# An antibody Fv against a bacterial nucleotidyltransferase domain

The target, a bacterial polymerase beta nucleotidyltransferase domain-containing protein: MISKKQALIRLQGFKETNGSKYGIVSLGVFGSLARNQASENSDVDVVVETLNVDAFQMVHLKDELKNLLNTEIDIVRKRPTMNPFLKKRIEQDAVYV

The starting Fv: VH: EVQLLESGPELVRLGASVKVSCKASGYTFTDYIMYWVKQSHGKSLEWIGYIYPKTGVDSYNQKFKGKATLTVDKSSSTAFMHLNSLTSEDSAVYYCARYDSDVVTDTVKGYWGQGTSVTVSS VL: DIVMTQAAPSVPVTPGESVSISCRSSKSLVDYGGVIHLYWFLQRPGQSPQLLIYRASNRASGVPDRFSGSGSGTAFTLRISKVEAEDVGVYYCMQLEELPVTFGGGTKLDVK

Predicted structure:
């Protein structure tokens, strides 16, 4: 299981080297890992804000982050129309790189 | 207008190689990932992989690793797919495709080439 | 890999009738943010595929409003009301929840 600190370090490196490819404005973790409550089988919850990109690039970003963190991930793109409860949770929990 | 123009039909022998081209126009070629899709006669579509023209970074469906190689020529705005060691199972129509989305409106548009028929003969 | 299943390989229809085409996935296509990664394509005879519906229910640009998509989780439906002769072709569902990208086997709409 990857630690919060290790995840943030790897995400920082990813954003620096691959951010322009995916139009990344912000990248962070939220949920149980961000709260230091992840279990062995937890997915890592990742939040991203992007510029205009190919809609299919999100599945490729998810795959690269899965390999980067060596674990299953849930990826959420910030959207004006996103679920307000999820938006609030991200605002409360997220740790950005 | 966005256009993807693929190369013409190919009739090739077992064990040979073929290179399919996809010439892009009407947009900035290097800004968008190019996808490749296979359609065998009477069968569904299979995703082959993609290439990002700006960097040349590619990724493949595991089924096509070792079979397909994706490259680009930025100066001619052309993507290429090379198929090696052809068998009858490689006989298919091959498409290049590109998608974009508008972050503000959250809409999606798709653009496909016309398809390149590859026929592998004994 | 996520398996996409279209149980009906073909559906006959008369112009003016309505039809529904089903698609099922082996895994939920709903991401953590509630976005549904299910897409519908039409391939008319002799043509390349064309995007009809993105994210389960949104019509692509230029697609008539007689096409509608619905469903969530693992079960999805494309509905075509008042079928026209130009609607003949094969309809494919596709998932973008995870790699590799996978397609259903297709459902041929046999008009008349």

Binder residues carry the prefix VH or VL, and all others belong to the target. Numbering is sequential along each chain rather than by an antibody scheme. Every structure here was modeled and every outcome predicted, with nothing measured.

The starting Fv sat over a target helix bearing F56, Q57, V59, H60 and K62, with D54 just before it. CDR-H3 also reached R77 and R79, while CDR-L1 lay against F30, D45, D74 and V76. Each variant was built on the best design so far, and its swaps were kept only if it improved on that design.

## The F56 helix and its neighbors

The first variant combined VH I33L/Y35Q with VL L96Y. VH I33 had touched Q57, VH Y35 had hydrogen-bonded to D54 and H60, and both VH Y35 and VL L96 had rested on F56. With these swaps, predicted affinity fell. The complex could not be modeled reliably, so no contacts explained the loss.

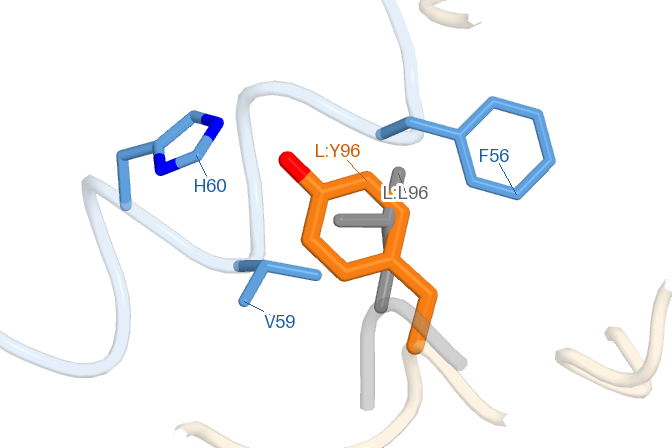
VL L96Y beside F56, V59 and H60, with the old side chain gray, the new one orange and target residues blue. Throughout, dashed lines are the polar contacts of just the one model drawn; the text follows the consensus of the predictions, so the two can differ.

Next came VH Y99I with VL L99Y. The tyrosine had lain against F56, and the leucine against V59, H60 and D63. Once the pair was introduced, the Fv became a weaker binder in the prediction. Its placement was uncertain, and neither swap could be singled out.

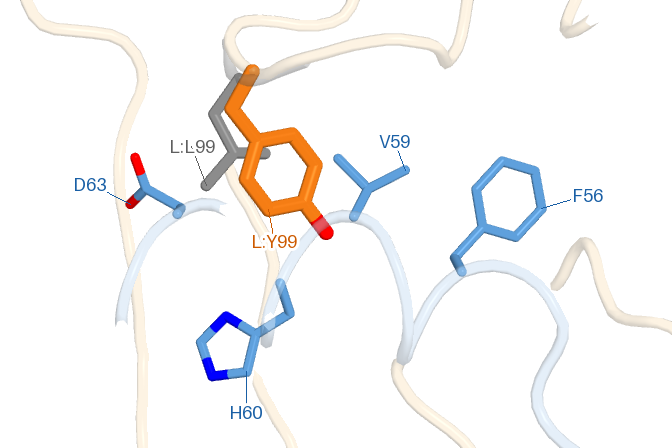
VL L99Y with F56, V59, H60 and D63.

VH I33S with VL L99F replaced the isoleucine on Q57 and that same leucine. This pair greatly strengthened predicted binding and was carried forward. The pose shifted: VH S33 hydrogen-bonded to D54 through both backbone and side chain and touched F56, while VL F99 covered F56, V59 and H60. VH W47 and VH Y50 also closed in on F56, although VH Y35 lost its bond to D54. A small polar residue and an added ring probably let an aromatic pocket form around F56.

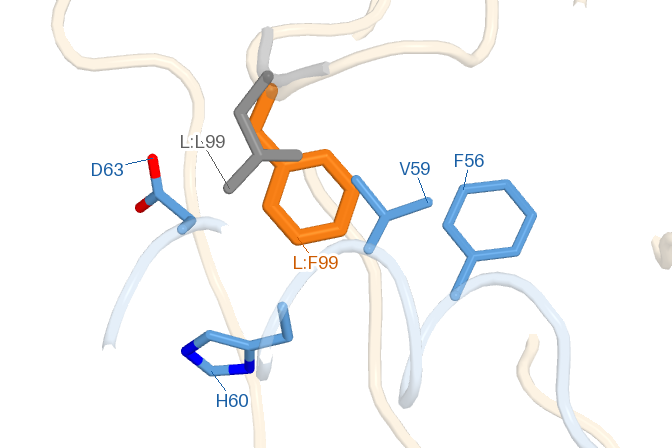
VL L99F with F56, V59, H60 and D63.

VH S33Y/D106Y changed the new serine on D54 and an aspartate salt-bridged to R79. The prediction marked the pair as strongly affinity-reducing. In a shifted pose, VH Y33 bonded to K21 and Y22, VH Y106 met V53, and VH W47 and VH Y50 left F56. Bulk at VH 33 may have opened the pocket, with the lost salt bridge a possible further cost.

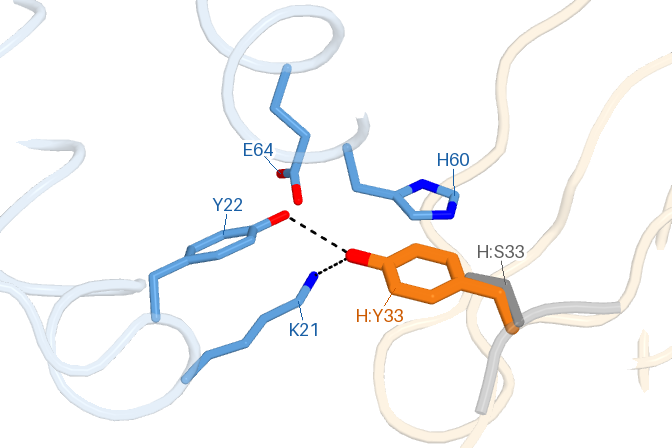
VH S33Y near K21, Y22, H60 and E64, with the old binder laid onto the new pose.

VH S33V/Y52V/Y99F altered the serine again, plus VH Y52, which had touched N52, D54 and Q57, and VH Y99, which had touched A55 and F56. With these swaps, computed affinity fell sharply. The Fv docked differently, with VH V33 on V59 and H60, VH V52 only grazing the target and VH F99 still on F56. Valine has no hydroxyl to offer D54, which may have helped unseat the earlier pose.

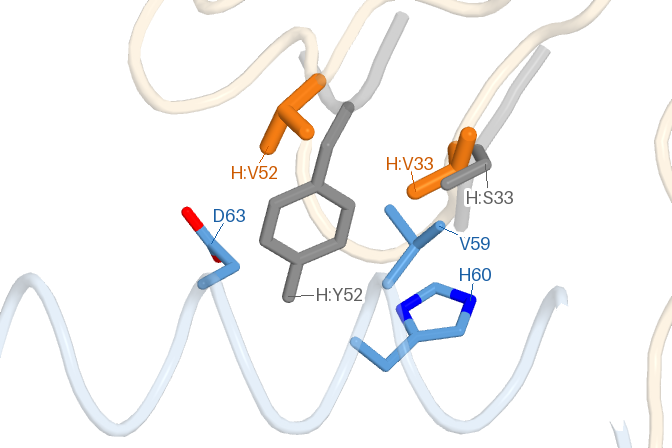
VH S33V/Y52V near V59, H60 and D63, with the old binder laid onto the new pose.

VH Y35F/D58L removed the hydroxyl from a ring touching F56 and the charge from a residue that had brushed H60. Once both were in, the Fv was predicted to bind far more weakly. No dependable pose emerged, so the cause stayed unclear.

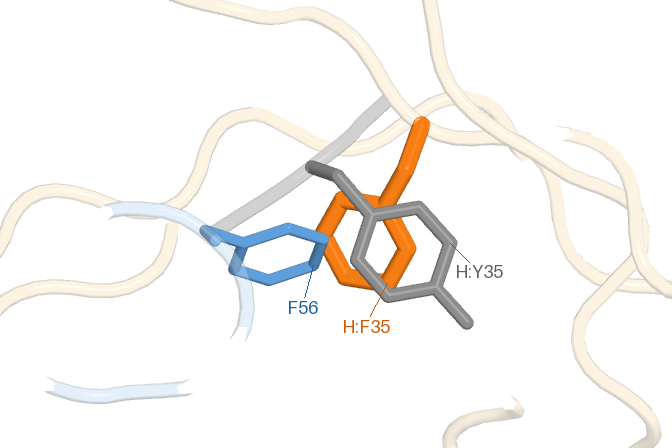
VH Y35F beside F56.

VL L96R/E97F/F99L rewrote CDR-L3, where VL L96 had touched F56 and V59, VL E97 had paired with K62, and VL F99 had covered F56, V59 and H60. These swaps greatly weakened predicted binding. The modeled placement was unreliable, but putting a charge beside F56 while removing a neighboring ring plausibly suited this hydrophobic patch poorly.

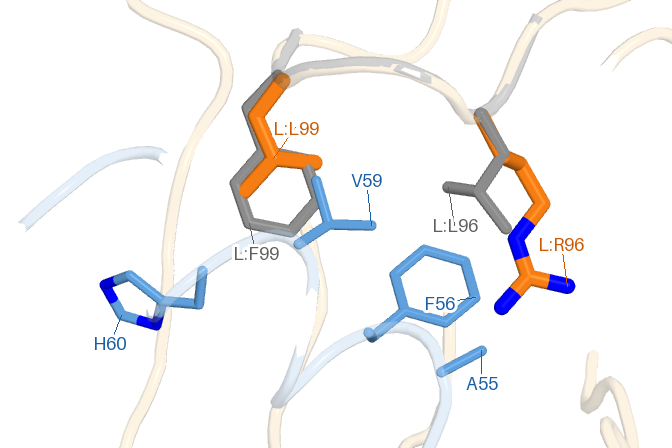
VL L96R/F99L near A55, F56, V59 and H60, with the variant laid onto the earlier pose.

## CDR-L1 and the patch around D74

VH Y32H/V103Y came with VL Y32V. VH Y32 had skimmed D54, VH V103 had touched V53, and VL Y32 had spread over F30, D45, D74, V76 and L86 while bonding to R89. The set was predicted to be affinity-enhancing and was kept. VL V32 still touched F30, D74 and V76 and gained a backbone hydrogen bond to D74. VH Y103 added contact with P80, while VH H32 remained peripheral. The smaller VL residue may have let its backbone approach, though the added VH ring could equally have supplied the gain.

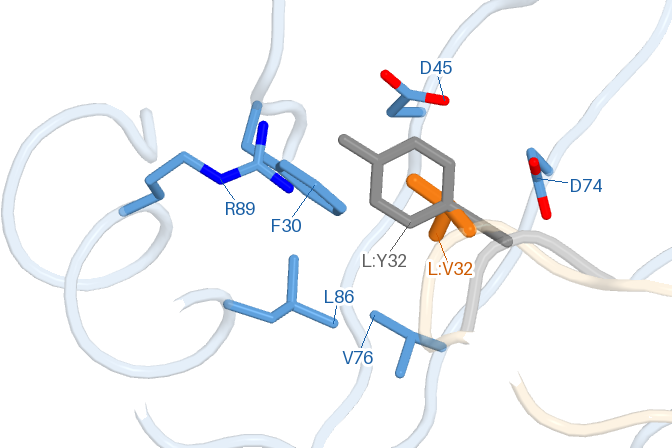
VL Y32V among F30, D45, D74, V76, L86 and R89.

VL V32R/F99L replaced that valine and the phenylalanine on F56, V59 and H60. With this pair, modeled affinity dropped. VL R32 formed a salt bridge to D45 but gave up F30, V76 and the backbone bond. VL L99 did not reach F56, although VL V101 now did. The new charge pair apparently could not repay those losses.

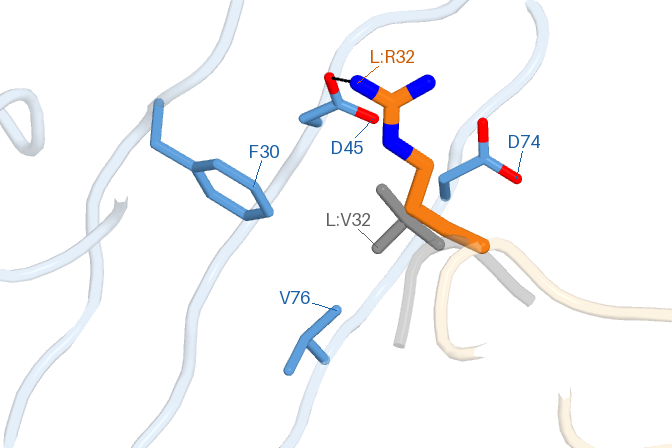
VL V32R with F30, D45, D74 and V76.

## The VH loops, from K21 to R79

VH V57F/Y99Q changed a valine resting on K21 and the tyrosine on A55 and F56. Once these were introduced, the Fv was predicted to bind about as tightly as before, and neither was kept. VH F57 reached K21, Y22 and H60, while VH Q99 barely met A55. A gain may have offset a loss, or both positions may simply have been tolerant.

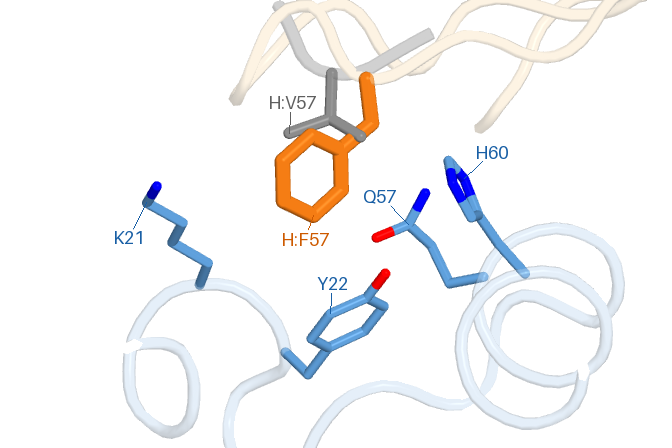
VH V57F with K21, Y22, Q57 and H60.

In VH Y52Q/D58P/V104I, the tyrosine had bonded to N52 and lain on D54 and Q57, whereas the aspartate and valine had only brushed H60 and T81, respectively. The swaps weakened computed binding substantially. VH Q52 turned to the K21 backbone, VH P58 made no lasting contact, and VH I104 stayed marginal. VH S33 and VH Y50 both lost F56, suggesting that the changes disturbed the central pocket.

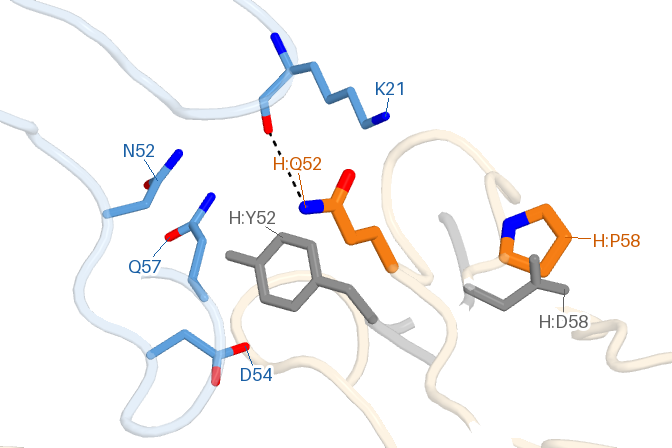
VH Y52Q/D58P with K21, N52, D54 and Q57.

VH S33T/Y50V added a methyl group to the serine on D54 and removed a tyrosine that had touched F56 and bonded to Q57 and H60. The predicted effect was strongly affinity-reducing, and no trustworthy pose was found. Losing the tyrosine could have been enough, so this said little about threonine alone.

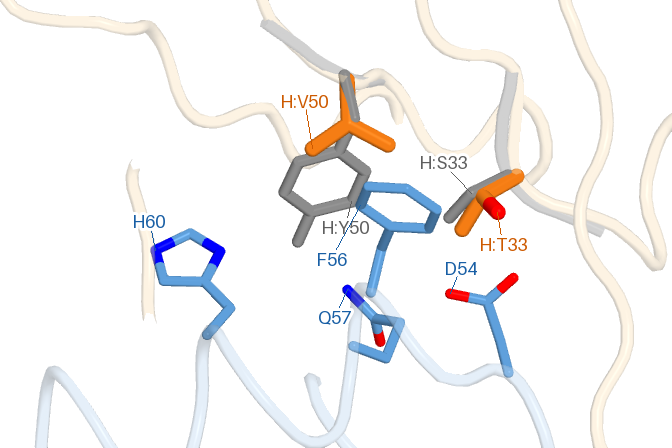
VH S33T/Y50V near D54, F56, Q57 and H60, with the variant laid onto the earlier pose.

VH V57W/D106Y was combined with VL G33K. The valine had touched K21, the aspartate had engaged R79 and T81, and the glycine had grazed N83 and L86. With these swaps, expected affinity fell steeply. The pose was too uncertain to interpret, though removing the partner of R79 was one plausible cost.

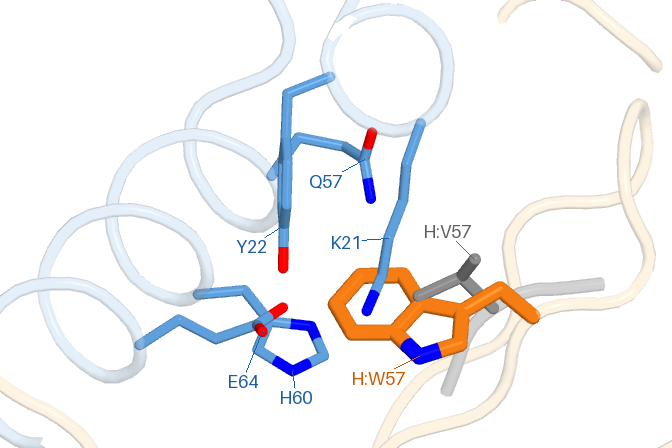
VH V57W near K21, Y22, Q57, H60 and E64, with the variant laid onto the earlier pose.

VH V57Y/D106K revisited the residues on K21 and on R79 and T81. Once they were swapped, the Fv became a much weaker binder in the model. The pose shifted, VH Y57 lay on H60, VH K106 found no steady partner, and VL V32 lost its bond to D74. A lysine was probably unwelcome near the positive R79, consistent with the losses in both variants carrying VH D106Y.

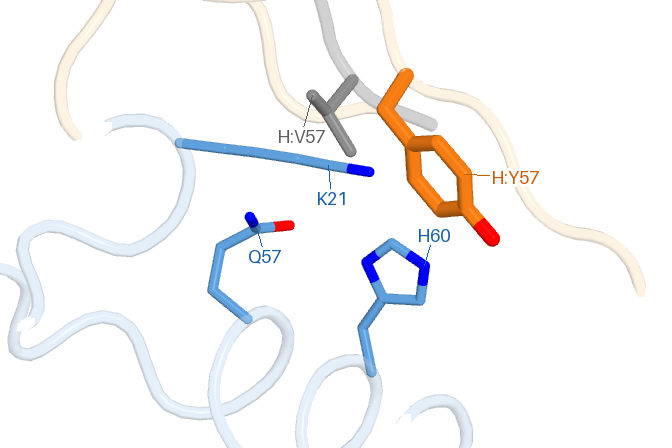
VH V57Y with K21, Q57 and H60.

## CDR-L3 and the VH loops along the helix

VH Y99W with VL E97Y/F99P replaced the tyrosine on A55 and F56, the glutamate paired with K62, and the phenylalanine on F56, V59 and H60. Together they greatly weakened predicted binding. VH W99 touched F56, and VL Y97 lay along K62 and bonded to D74. VL P99, however, touched only V59 and D63, and VH S33 and VH Y50 lost F56, so a dismantled pocket was the likely cause.

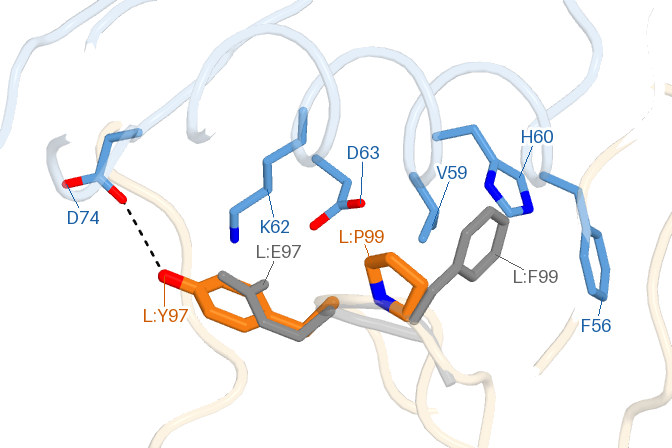
VL E97Y/F99P with F56, V59, H60, K62, D63 and D74.

VH Y50I/Y99D replaced two rings bordering F56, the first also bonded to Q57 and H60. This pair was computed to be strongly affinity-reducing. The Fv adopted another pose, with VH I50 on F56 and V59 and VH D99 scarcely reaching F56. Since VH Y99Q had been tolerated in an earlier pair, the lost VH Y50 bonds or the new charge seemed likelier causes than the missing ring at VH 99.

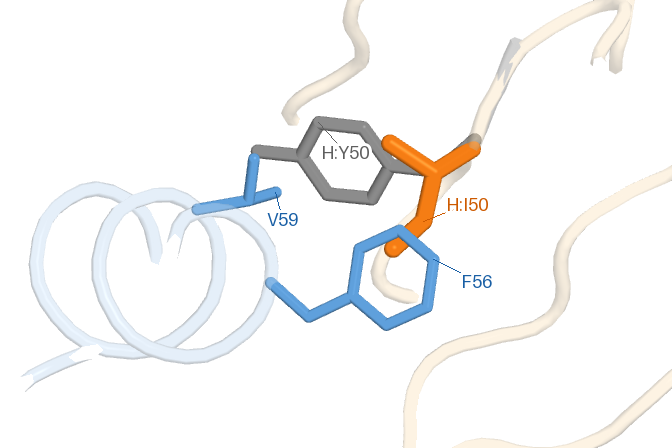
VH Y50I near F56 and V59, with the old binder laid onto the new pose.

VH T55N with VL E97Y changed a threonine with no stable target contact and the glutamate that had held K62 by a salt bridge and a backbone hydrogen bond. With these swaps, predicted affinity rose, and both were kept. VH N55 bonded to the K21 backbone, VL Y97 retained the backbone bond while lying against K62, and VH Y103 gained contact with R79. Either swap could have helped. The salt bridge appeared dispensable, and the earlier loss with VL E97Y probably came from its companions.

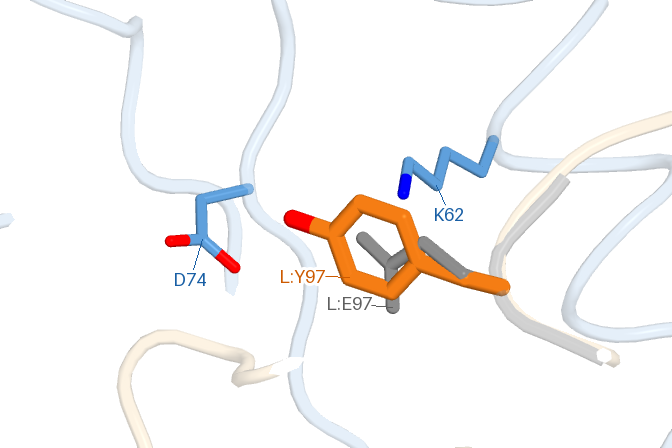
VL E97Y with K62 and D74.

VH D58Y with VL L96V changed the aspartate at the edge of H60 and the leucine on F56 and V59. Once these were introduced, the Fv was predicted to be a far weaker binder. VH Y58 still only brushed H60, while VL V96 lost F56 and hardly reached V59. Valine was probably too short to fill this side of the pocket.

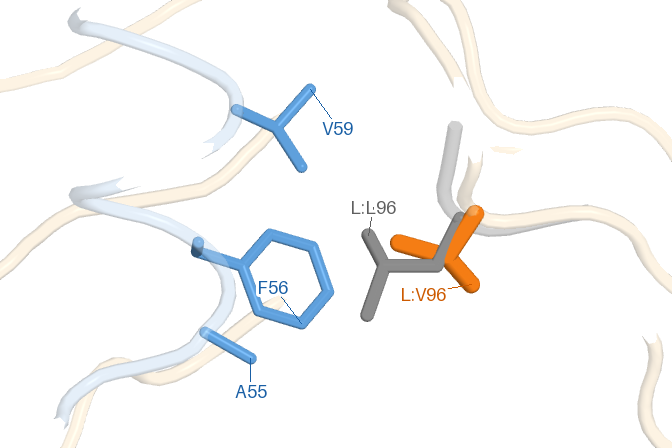
VL L96V with A55, F56 and V59.

## The whole interface

The best design overall carried VH Y32H/I33S/T55N/V103Y and VL Y32V/E97Y/L99F. It was predicted to bind far better than the starting Fv, and its interface was modeled with confidence.

Its sequence: VH: EVQLLESGPELVRLGASVKVSCKASGYTFTDHSMYWVKQSHGKSLEWIGYIYPKNGVDSYNQKFKGKATLTVDKSSSTAFMHLNSLTSEDSAVYYCARYDSDYVTDTVKGYWGQGTSVTVSS VL: DIVMTQAAPSVPVTPGESVSISCRSSKSLVDVGGVIHLYWFLQRPGQSPQLLIYRASNRASGVPDRFSGSGSGTAFTLRISKVEAEDVGVYYCMQLYEFPVTFGGGTKLDVK

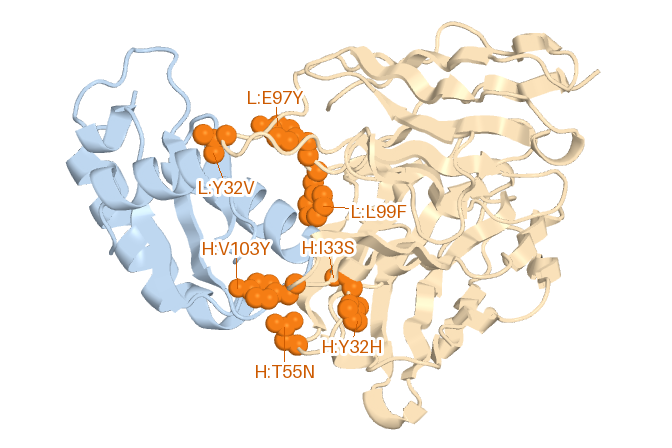
The final complex, with the target pale blue, the binder pale orange and side chains that differ from the start as orange spheres.

Because swaps always came in groups, preferences at single positions remained inferences. Above all, the predictions favored enclosing F56 with aromatic rings at VH 35, 47 and 50 and VL 99, plus a leucine at VL 96. They favored fixing that pocket in place with hydrogen bonds: a small serine at VH 33 for D54, VH Y50 for Q57 and H60, and VH Y52 for N52.

Around this core, they favored an acid at VH 106 facing R79, a ring at VH 103 near P80, and a compact hydrophobic residue at VL 32 whose backbone could reach D74. An amide at VH 55 suited the K21 backbone, and a tyrosine at VL 97 suited K62.

The predictions argued against larger residues at VH 33, aliphatic replacements for VH Y50, and giving up VH D106, VL L96 or VL F99. New contacts elsewhere did not make up for loosening the hold on F56.